# Designing a minibinder against a VRR-NUC domain-containing protein

The target was a VRR-NUC domain-containing protein from Bacteroidota.

Target sequence: MENTRYKKPEAVKKLEKLAQKVNVEHHPNFPYPPKIKYRDDTANGLTKCIVDFLNLKEHQAERINNTGRIKDNRKNSIDVLGRVRTVGSIKWIKGTGNNGTADISATIKGYSVKIEVKIGKDRQSEAQQAYEAQIKKAGGFYFIARNFTDFINWYNLKFEVNE

Starting binder sequence: QSPDEQFEEFLEEAKILGMDDKEFVGLVKKFKKLAKELGDEELYEEFISFIRFAFKYADEDEEDKKEYLKDFKKQIRYRIKKLEEELKKKKQ

The predicted pose of the binder on its target:
């Protein structure tokens, strides 16, 4: 039965178009780039979607969970001079034993925002629940992203509502 | 961080991701050589920005990596051809 096959949601397609537009606009000498692809059905893929979206929207975002064996901290963003940049690196690091939920720390319109990525049956631990409560008490935002569509809906509700 | 340091960092990233086939590495090194021979530092910096901007995406599906790398090679070959034409004009 093929109904478990990944079907790319529209929000992910829109992110691909945004990233492609930035790539083509800022790299005029390379007019036929490969298509930039995202996926939101893995923890790593969803993390890349969220981080890139926020940085391409000229917020600040970075992955802060580094408990994996390969740490990919690369992000695509637009700097203060309007230039497109890839910052960060891939490094092999010694694992410390936590099965990683990727954590994202961001600043959006002056607010501290923490985003946990949870794929499939992943659950929030007691430590993470205490962390969520602490962030909310301090006036920040905490969101559990299970797919990119839900993140985008939450983002729009919190930061793009009517003026 | 210099453009040459960023270029070497990219090569290490490609190796970590398993996207460093000999033809691809050869093409990116050839582009670097031609851009430096032309003396076009802005083009070289744009090339590094281009390859790093697009290269970071998902590494979990080997077929997707192969197709992506195939498209990268096509773009780099296209631009190498243009550089070689520019160098011929400079010699005239």
């Amino acid at each position: 039965m093929e109904n478990t096959r990944y079907k790319k949601p529209e929000a992910v397609k829109k992110l691909e178009k945004l990233a492609q537009k930035v790539n083509v606009e800022h790299h005029p000498n390379f007019p036929y780039p490969p298509k930039i692809k995202y996926r939101d059905d893995t923890a790593n893929g969803l993390t890349k979607c969220i981080v890139d979206f926020l940085n391409l929207k000229e917020h600040q975002a970075e992955r802060i969970n580094n408990t994996g064996r390969i740490k990919d901290n690369r992000k695509n963003s637009i700097d203060v001079l309007g230039r497109v940049r890839t910052v960060g690196s891939i490094k092999w690091i010694k694992g410390t034993g936590n099965n990683g939920t990727a954590d994202i720390s961001a600043t959006i319109k002056g607010y501290s925002v923490k985003i946990e990525v949870k794929i499939g049956k992943d659950r929030q631990s007691e430590a993470q629940q205490a962390y969520e409560a602490q962030i909310k008490k301090a006036g920040g935002f905490y969101f559990i992203a299970r797919n990119f569509t839900d993140f985008i809906n939450w983002y729009n509700l919190k930061f793009e509502v009517n003026e | 961080q210099s453009p040459d340091e960023q270029f070497e960092e990219f090569l290490e990233e490609a190796k970590i991701l398993g996207m460093d086939d000999k033809e691809f590495v050869g093409l990116v090194k050839k582009f670097k050589k031609l851009a430096k021979e032309l003396g076009d530092e802005e083009l070289y910096e744009e090339f590094i920005s281009f390859i790093r901007f697009a290269f970071k995406y998902a590494d979990e599906d080997e077929e997707d990596k192969k197709e992506y790398l195939k498209d990268f090679k096509k773009q780099i070959r296209y631009r190498i051809k243009k550089l070689e034409e520019e160098l011929k004009k400079k010699k005239q």

Every structure and every effect on binding described here was computed, so take them as plausible estimates and not as measurements.

## Helix 3 and its neighbors

We begin with K56D/A58V/Q75N, which was predicted to weaken binding. The binder's K56 had formed a salt bridge with target D52 and rested against R74 and K75. Aspartate reversed the charge and kept only a backbone hydrogen bond, to target K48, which binder position 58 grazed both before and after. On helix 4, the binder's Q75 had lain against target F30 and Y32 and hydrogen-bonded to the Y32 backbone, whereas the shorter asparagine hardly reached Y32. The binder also shifted, and either loss could have mattered.

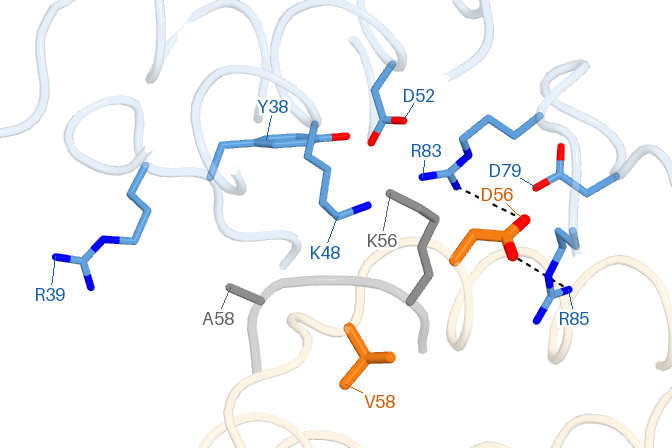
K56D and A58V, with old side chains in gray, new ones in orange, and target residues, including K48 and D52, in blue. In every panel, a dashed line is a polar contact in that particular model; the description keeps to bonds found in a majority of the models.

For E13I/D61L, the binding outlook was likely negative too. The binder's E13, on helix 1, had touched target R74 and I90, but isoleucine found no lasting partner. Leucine at loop position 61 only brushed target K37. The binder moved, and its R52 left target T86 and G88. Trading two charges for hydrophobic groups apparently buried little new surface.

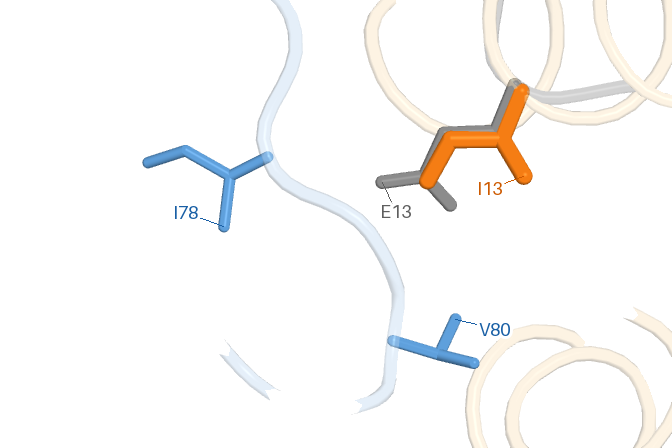
E13I near target I78 and V80, with the old binder laid onto the new pose.

With F53H/A58E, predicted binding was much lower. The binder's F53, on helix 3, had nestled among target V22, N23, H27, I36, N76 and V84. Histidine kept the polar neighbors and hydrogen-bonded to N76, but lost the valines and the isoleucine. The new binder E58 formed a salt bridge with target R69, though it also sat near the like charge of D72. My reading is that polar contacts were a poor exchange for hydrophobic ones.

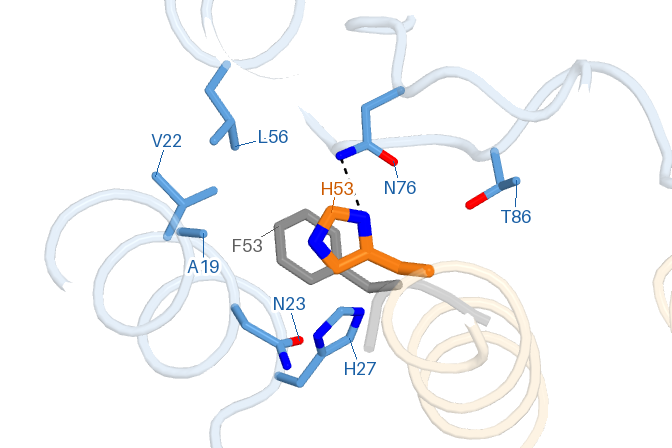
F53H among target residues including V22, N23, H27 and N76.

The variant F47Y/F50M was predicted to weaken binding sharply. The binder's new Y47 still leaned on target F30. Its M50 still touched target H27, F30 and P33 and even reached P34, but the hydrogen bonds from binder positions 49 and 50 to H27 disappeared. A flexible methionine may have supported this patch less well than a flat ring, although the added hydroxyl at 47 could also have been responsible.

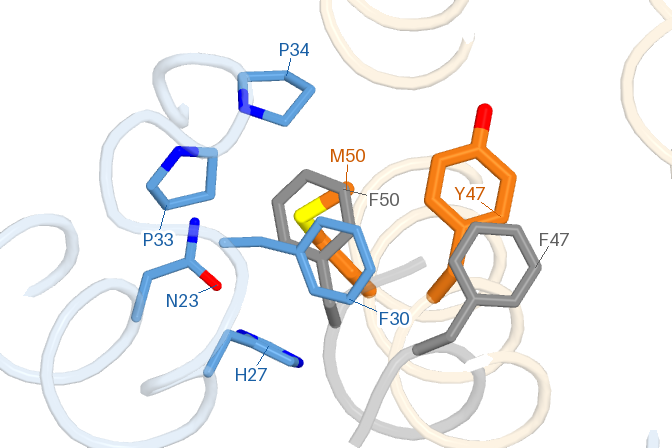
F50M and F47Y beside target H27, F30, P33 and P34.

For F53W/Y68M, the binding outlook was likely neutral. Tryptophan at binder position 53 held on to target V22, N23, H27 and I36 and added L56, while giving up V84 and the backbone hydrogen bonds to N76 and T86. Methionine at 68, on helix 4, touched target P34 as tyrosine had. The site around 53 seemed to accept another large, hydrophobic ring. The starting sequence remained the best design so far.

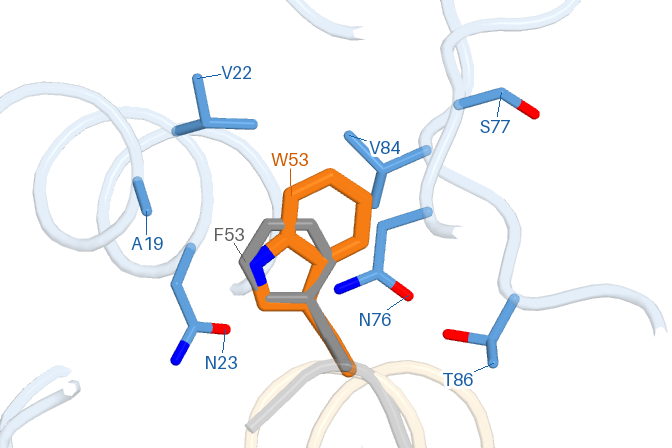
F53W with target residues including A19, V22, N23 and N76.

## Around the target loop from H27 to K37

With E60D/Q75T, predicted binding held about steady, so neither replacement was kept. The binder's D60 found a salt bridge with target R63, where glutamate had only skimmed T42 and N44. Its T75 lost target F30 but preserved both the contact with Y32 and the hydrogen bond to its backbone. Asparagine had lost that bond, which suggested that it mattered more than the reach to F30.

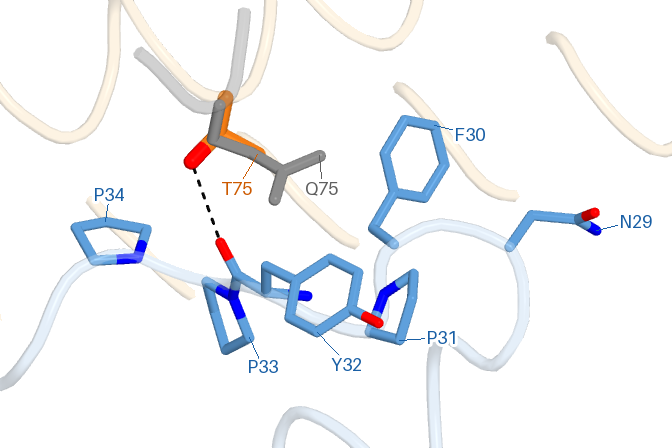
Q75T beside the target loop from N29 to P34.

E46S/Q75M was predicted to weaken binding severely. The binder's E46, on helix 3, had lain along target H27 through F30, hydrogen-bonding to both the side chain and the backbone of N29. Serine was probably too short for that job, and methionine lacked the amide of binder Q75. The variant could not be placed on the target with confidence, so these remain chemical inferences.

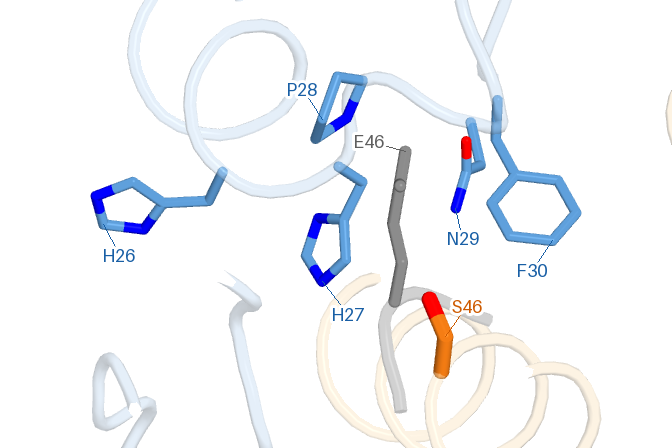
E46S with target H26, H27, P28, N29 and F30.

For L17N/Y57R/D64N, the binding outlook was strongly negative. Beforehand, the binder's L17 had touched target I90, its Y57 had rested on I36 with a backbone hydrogen bond to K48, and its D64 had been at the edge of K37. Again no reliable arrangement of the complex emerged, leaving no way to tell which replacement was costly.

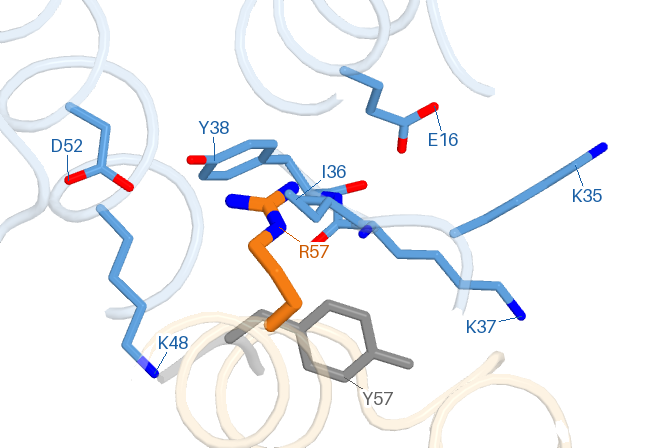
Y57R near target I36, K48 and D52, with the variant laid onto the earlier design's pose.

With E46Y/Q75Y, predicted binding dropped steeply. The binder's Y46 abandoned target N29 for D79 and the stretch from R83 to R85. Its Y75 spread across target F30 through P34, yet the hydrogen bonds from binder positions 49 and 50 to H27 were gone. The bulky rings made new contacts, but apparently at the expense of the grip on H27 and N29.

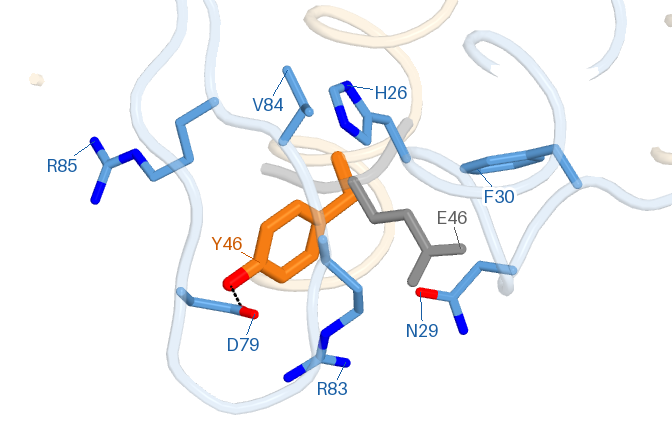
E46Y with target residues including N29, D79, R83, V84 and R85.

F50L/A58I/Y78F was also predicted to weaken binding greatly. Leucine at binder position 50 kept target H27, F30 and P33 as neighbors but lost the backbone hydrogen bond to H27. The binder's I58 remained marginal, its F78 lost the contact tyrosine had made with target Y32, and the whole binder shifted. Both variants that removed the ring at 50 had now fared badly, though each carried other replacements.

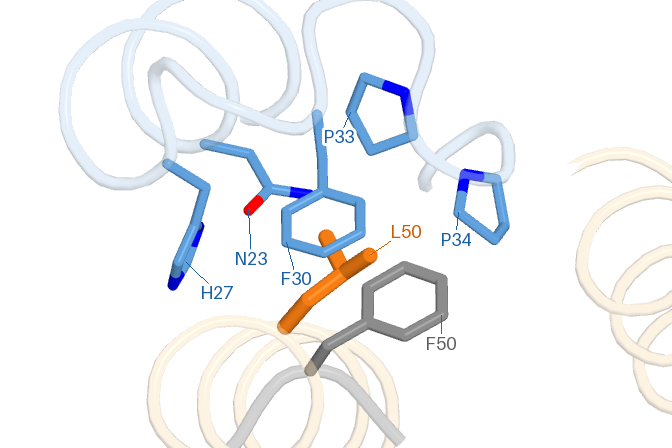
F50L beside target H27, F30, P33 and P34.

## Helices 3 and 4 along the target surface

For Y57R/Y68M, the binding outlook was likely positive, and this variant became the best design so far. The binder's R57, on helix 3, kept the contact with target I36 and the backbone hydrogen bond to K48, and now reached D52. Arginine's long chain can lie against a hydrophobic residue while bringing positive charge near an acidic one, although no salt bridge to D52 appeared. The binder's M68 stayed on target P34, and in a shifted pose its E67 paired with target K37.

Each replacement had appeared before in different company without a gain, so I would credit the pair. The earlier collapse with Y57R now pointed toward L17N or D64N, or that particular combination.

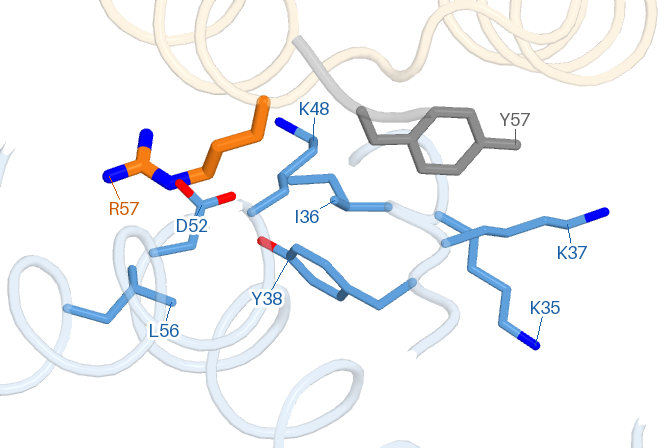
Y57R among target residues including I36, K48, D52 and L56.

On that new background, E46Q/F53K/E67R gave far lower predicted binding. The binder's Q46 retained a hydrogen bond to target N29 but lost the one to its backbone, along with the contact to H27. Lysine at 53 made no stable contact, vacating the site formed by target V22, N23, H27, I36 and L56. Arginine at 67 replaced the salt bridge to target K37 with a meeting of like charges. Any of these could have hurt.

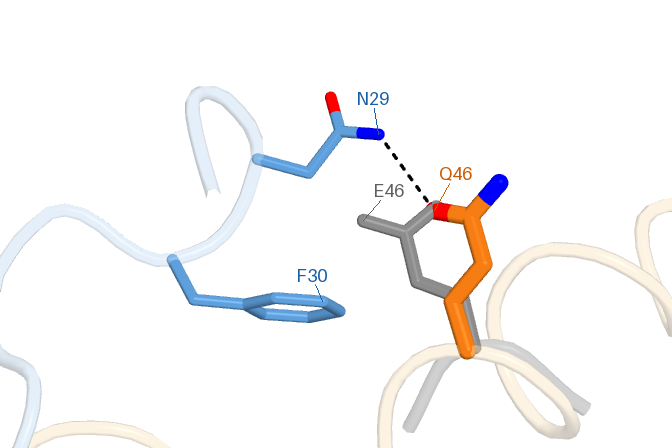
E46Q beside target N29 and F30, with the old binder laid onto the new pose.

A54V/E60D/D71E was predicted to strengthen binding, and all three replacements were carried forward. The binder's A54, on helix 3, had scarcely met target P34, and the larger valine settled against it. On helix 4, glutamate at 71 kept the P34 contact, and its extra methylene presumably let it reach the target's K35 backbone for a new hydrogen bond. Binder M68 also picked up target I36. Position 60 stayed peripheral, so the closer fit around P34 seemed the likelier source of the gain.

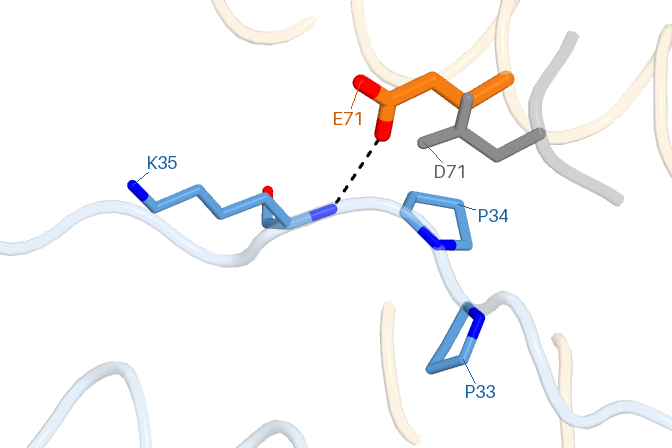
D71E beside target P33, P34 and K35.

For R57Y/E71D, which restored two starting residues, the binding outlook was likely negative. The binder's Y57 kept arginine's partners and added target L56, but had no positive charge to offer D52. Its D71 still touched target P34 but lost the hydrogen bond to K35, and binder F53 and M68 both slipped off target I36. This supported keeping R57 and E71, without separating their contributions.

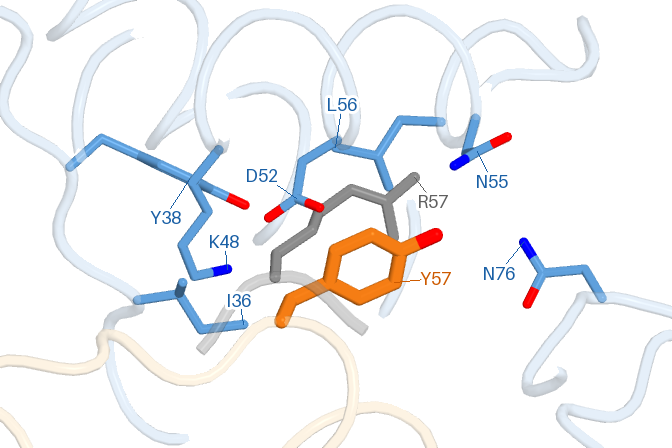
R57Y with target residues including I36, K48, D52 and L56.

With E46S/D59Y/Q75D, predicted binding fell a long way. The binder's S46 lost the hydrogen bonds to target N29, and its D75 lost the one to the Y32 backbone; both short side chains were left only brushing the loop. Tyrosine at binder loop position 59 gained a hydrogen bond to target R39 and lay against K48, but this evidently did not make up for the losses.

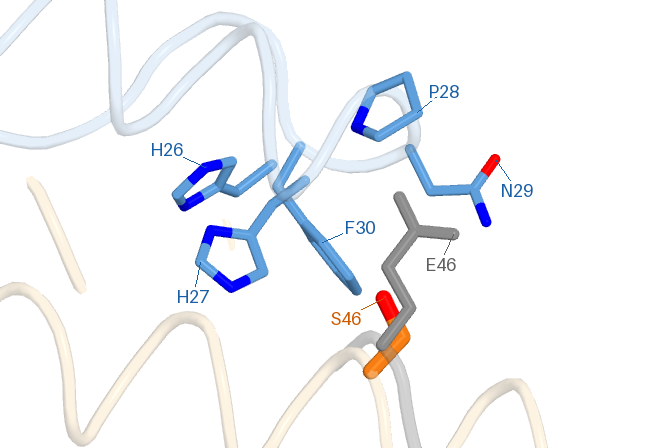
E46S beside the target stretch from H26 to F30.

A35T/E71Q was predicted to leave binding essentially unchanged and was not adopted. Binder position 35, on helix 2, stayed out of steady contact with the target. Glutamine at 71 reproduced glutamate's contact with target P34 and its hydrogen bond to the K35 backbone, suggesting that length and hydrogen bonding counted for more there than charge.

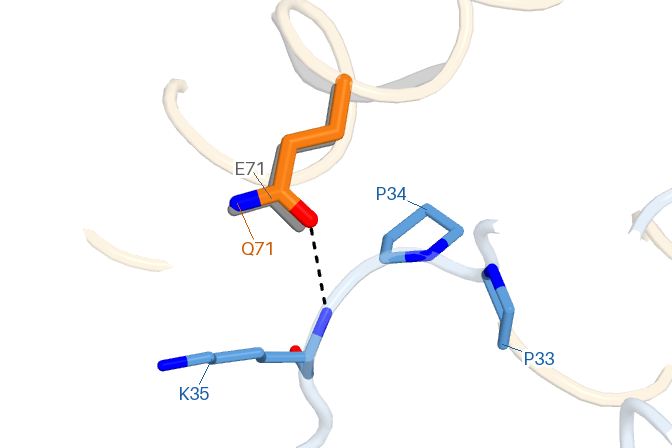
E71Q beside target P33, P34 and K35.

## What this target wants from a binder

The best design overall carried A54V/Y57R/E60D/Y68M/D71E. It was predicted to bind far better than the starting design, with a confidently modelled interface.

Final binder sequence: QSPDEQFEEFLEEAKILGMDDKEFVGLVKKFKKLAKELGDEELYEEFISFIRFVFKRADDDEEDKKEMLKEFKKQIRYRIKKLEEELKKKKQ

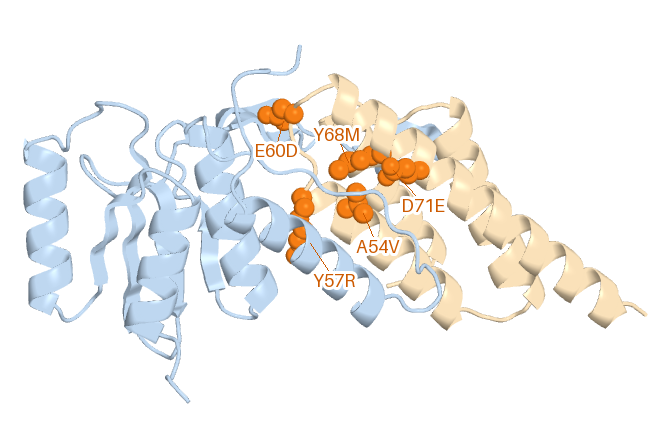
The whole final complex, with the target in pale blue, the binder in pale orange and the side chains that differ from the start as orange spheres.

The predictions favor a binder whose helices 3 and 4 cradle the target's loop from H27 to K37. They favor phenylalanine at binder position 50, against target H27, F30, P33 and P34, with binder F31, L43 and F47 also gathered around F30. Position 53 suits a large hydrophobic ring, phenylalanine or tryptophan, beside target V22, I36 and L56. Binder V54, M68 and F72 cover target P34, and R57 spans target I36 and D52.

Around that core, the predictions favor well-placed hydrogen bonds: binder E46 to target N29, S49 to H27, glutamine or threonine at 75 to the Y32 backbone, and glutamate or glutamine at 71 to the K35 backbone.

They argue against histidine or lysine at 53, methionine or leucine at 50, aspartate at 71, asparagine or aspartate at 75, and replacing E46, although these lessons all came from variants with several replacements. New contacts at the margins did not rescue predicted binding when the hold on the central loop was lost.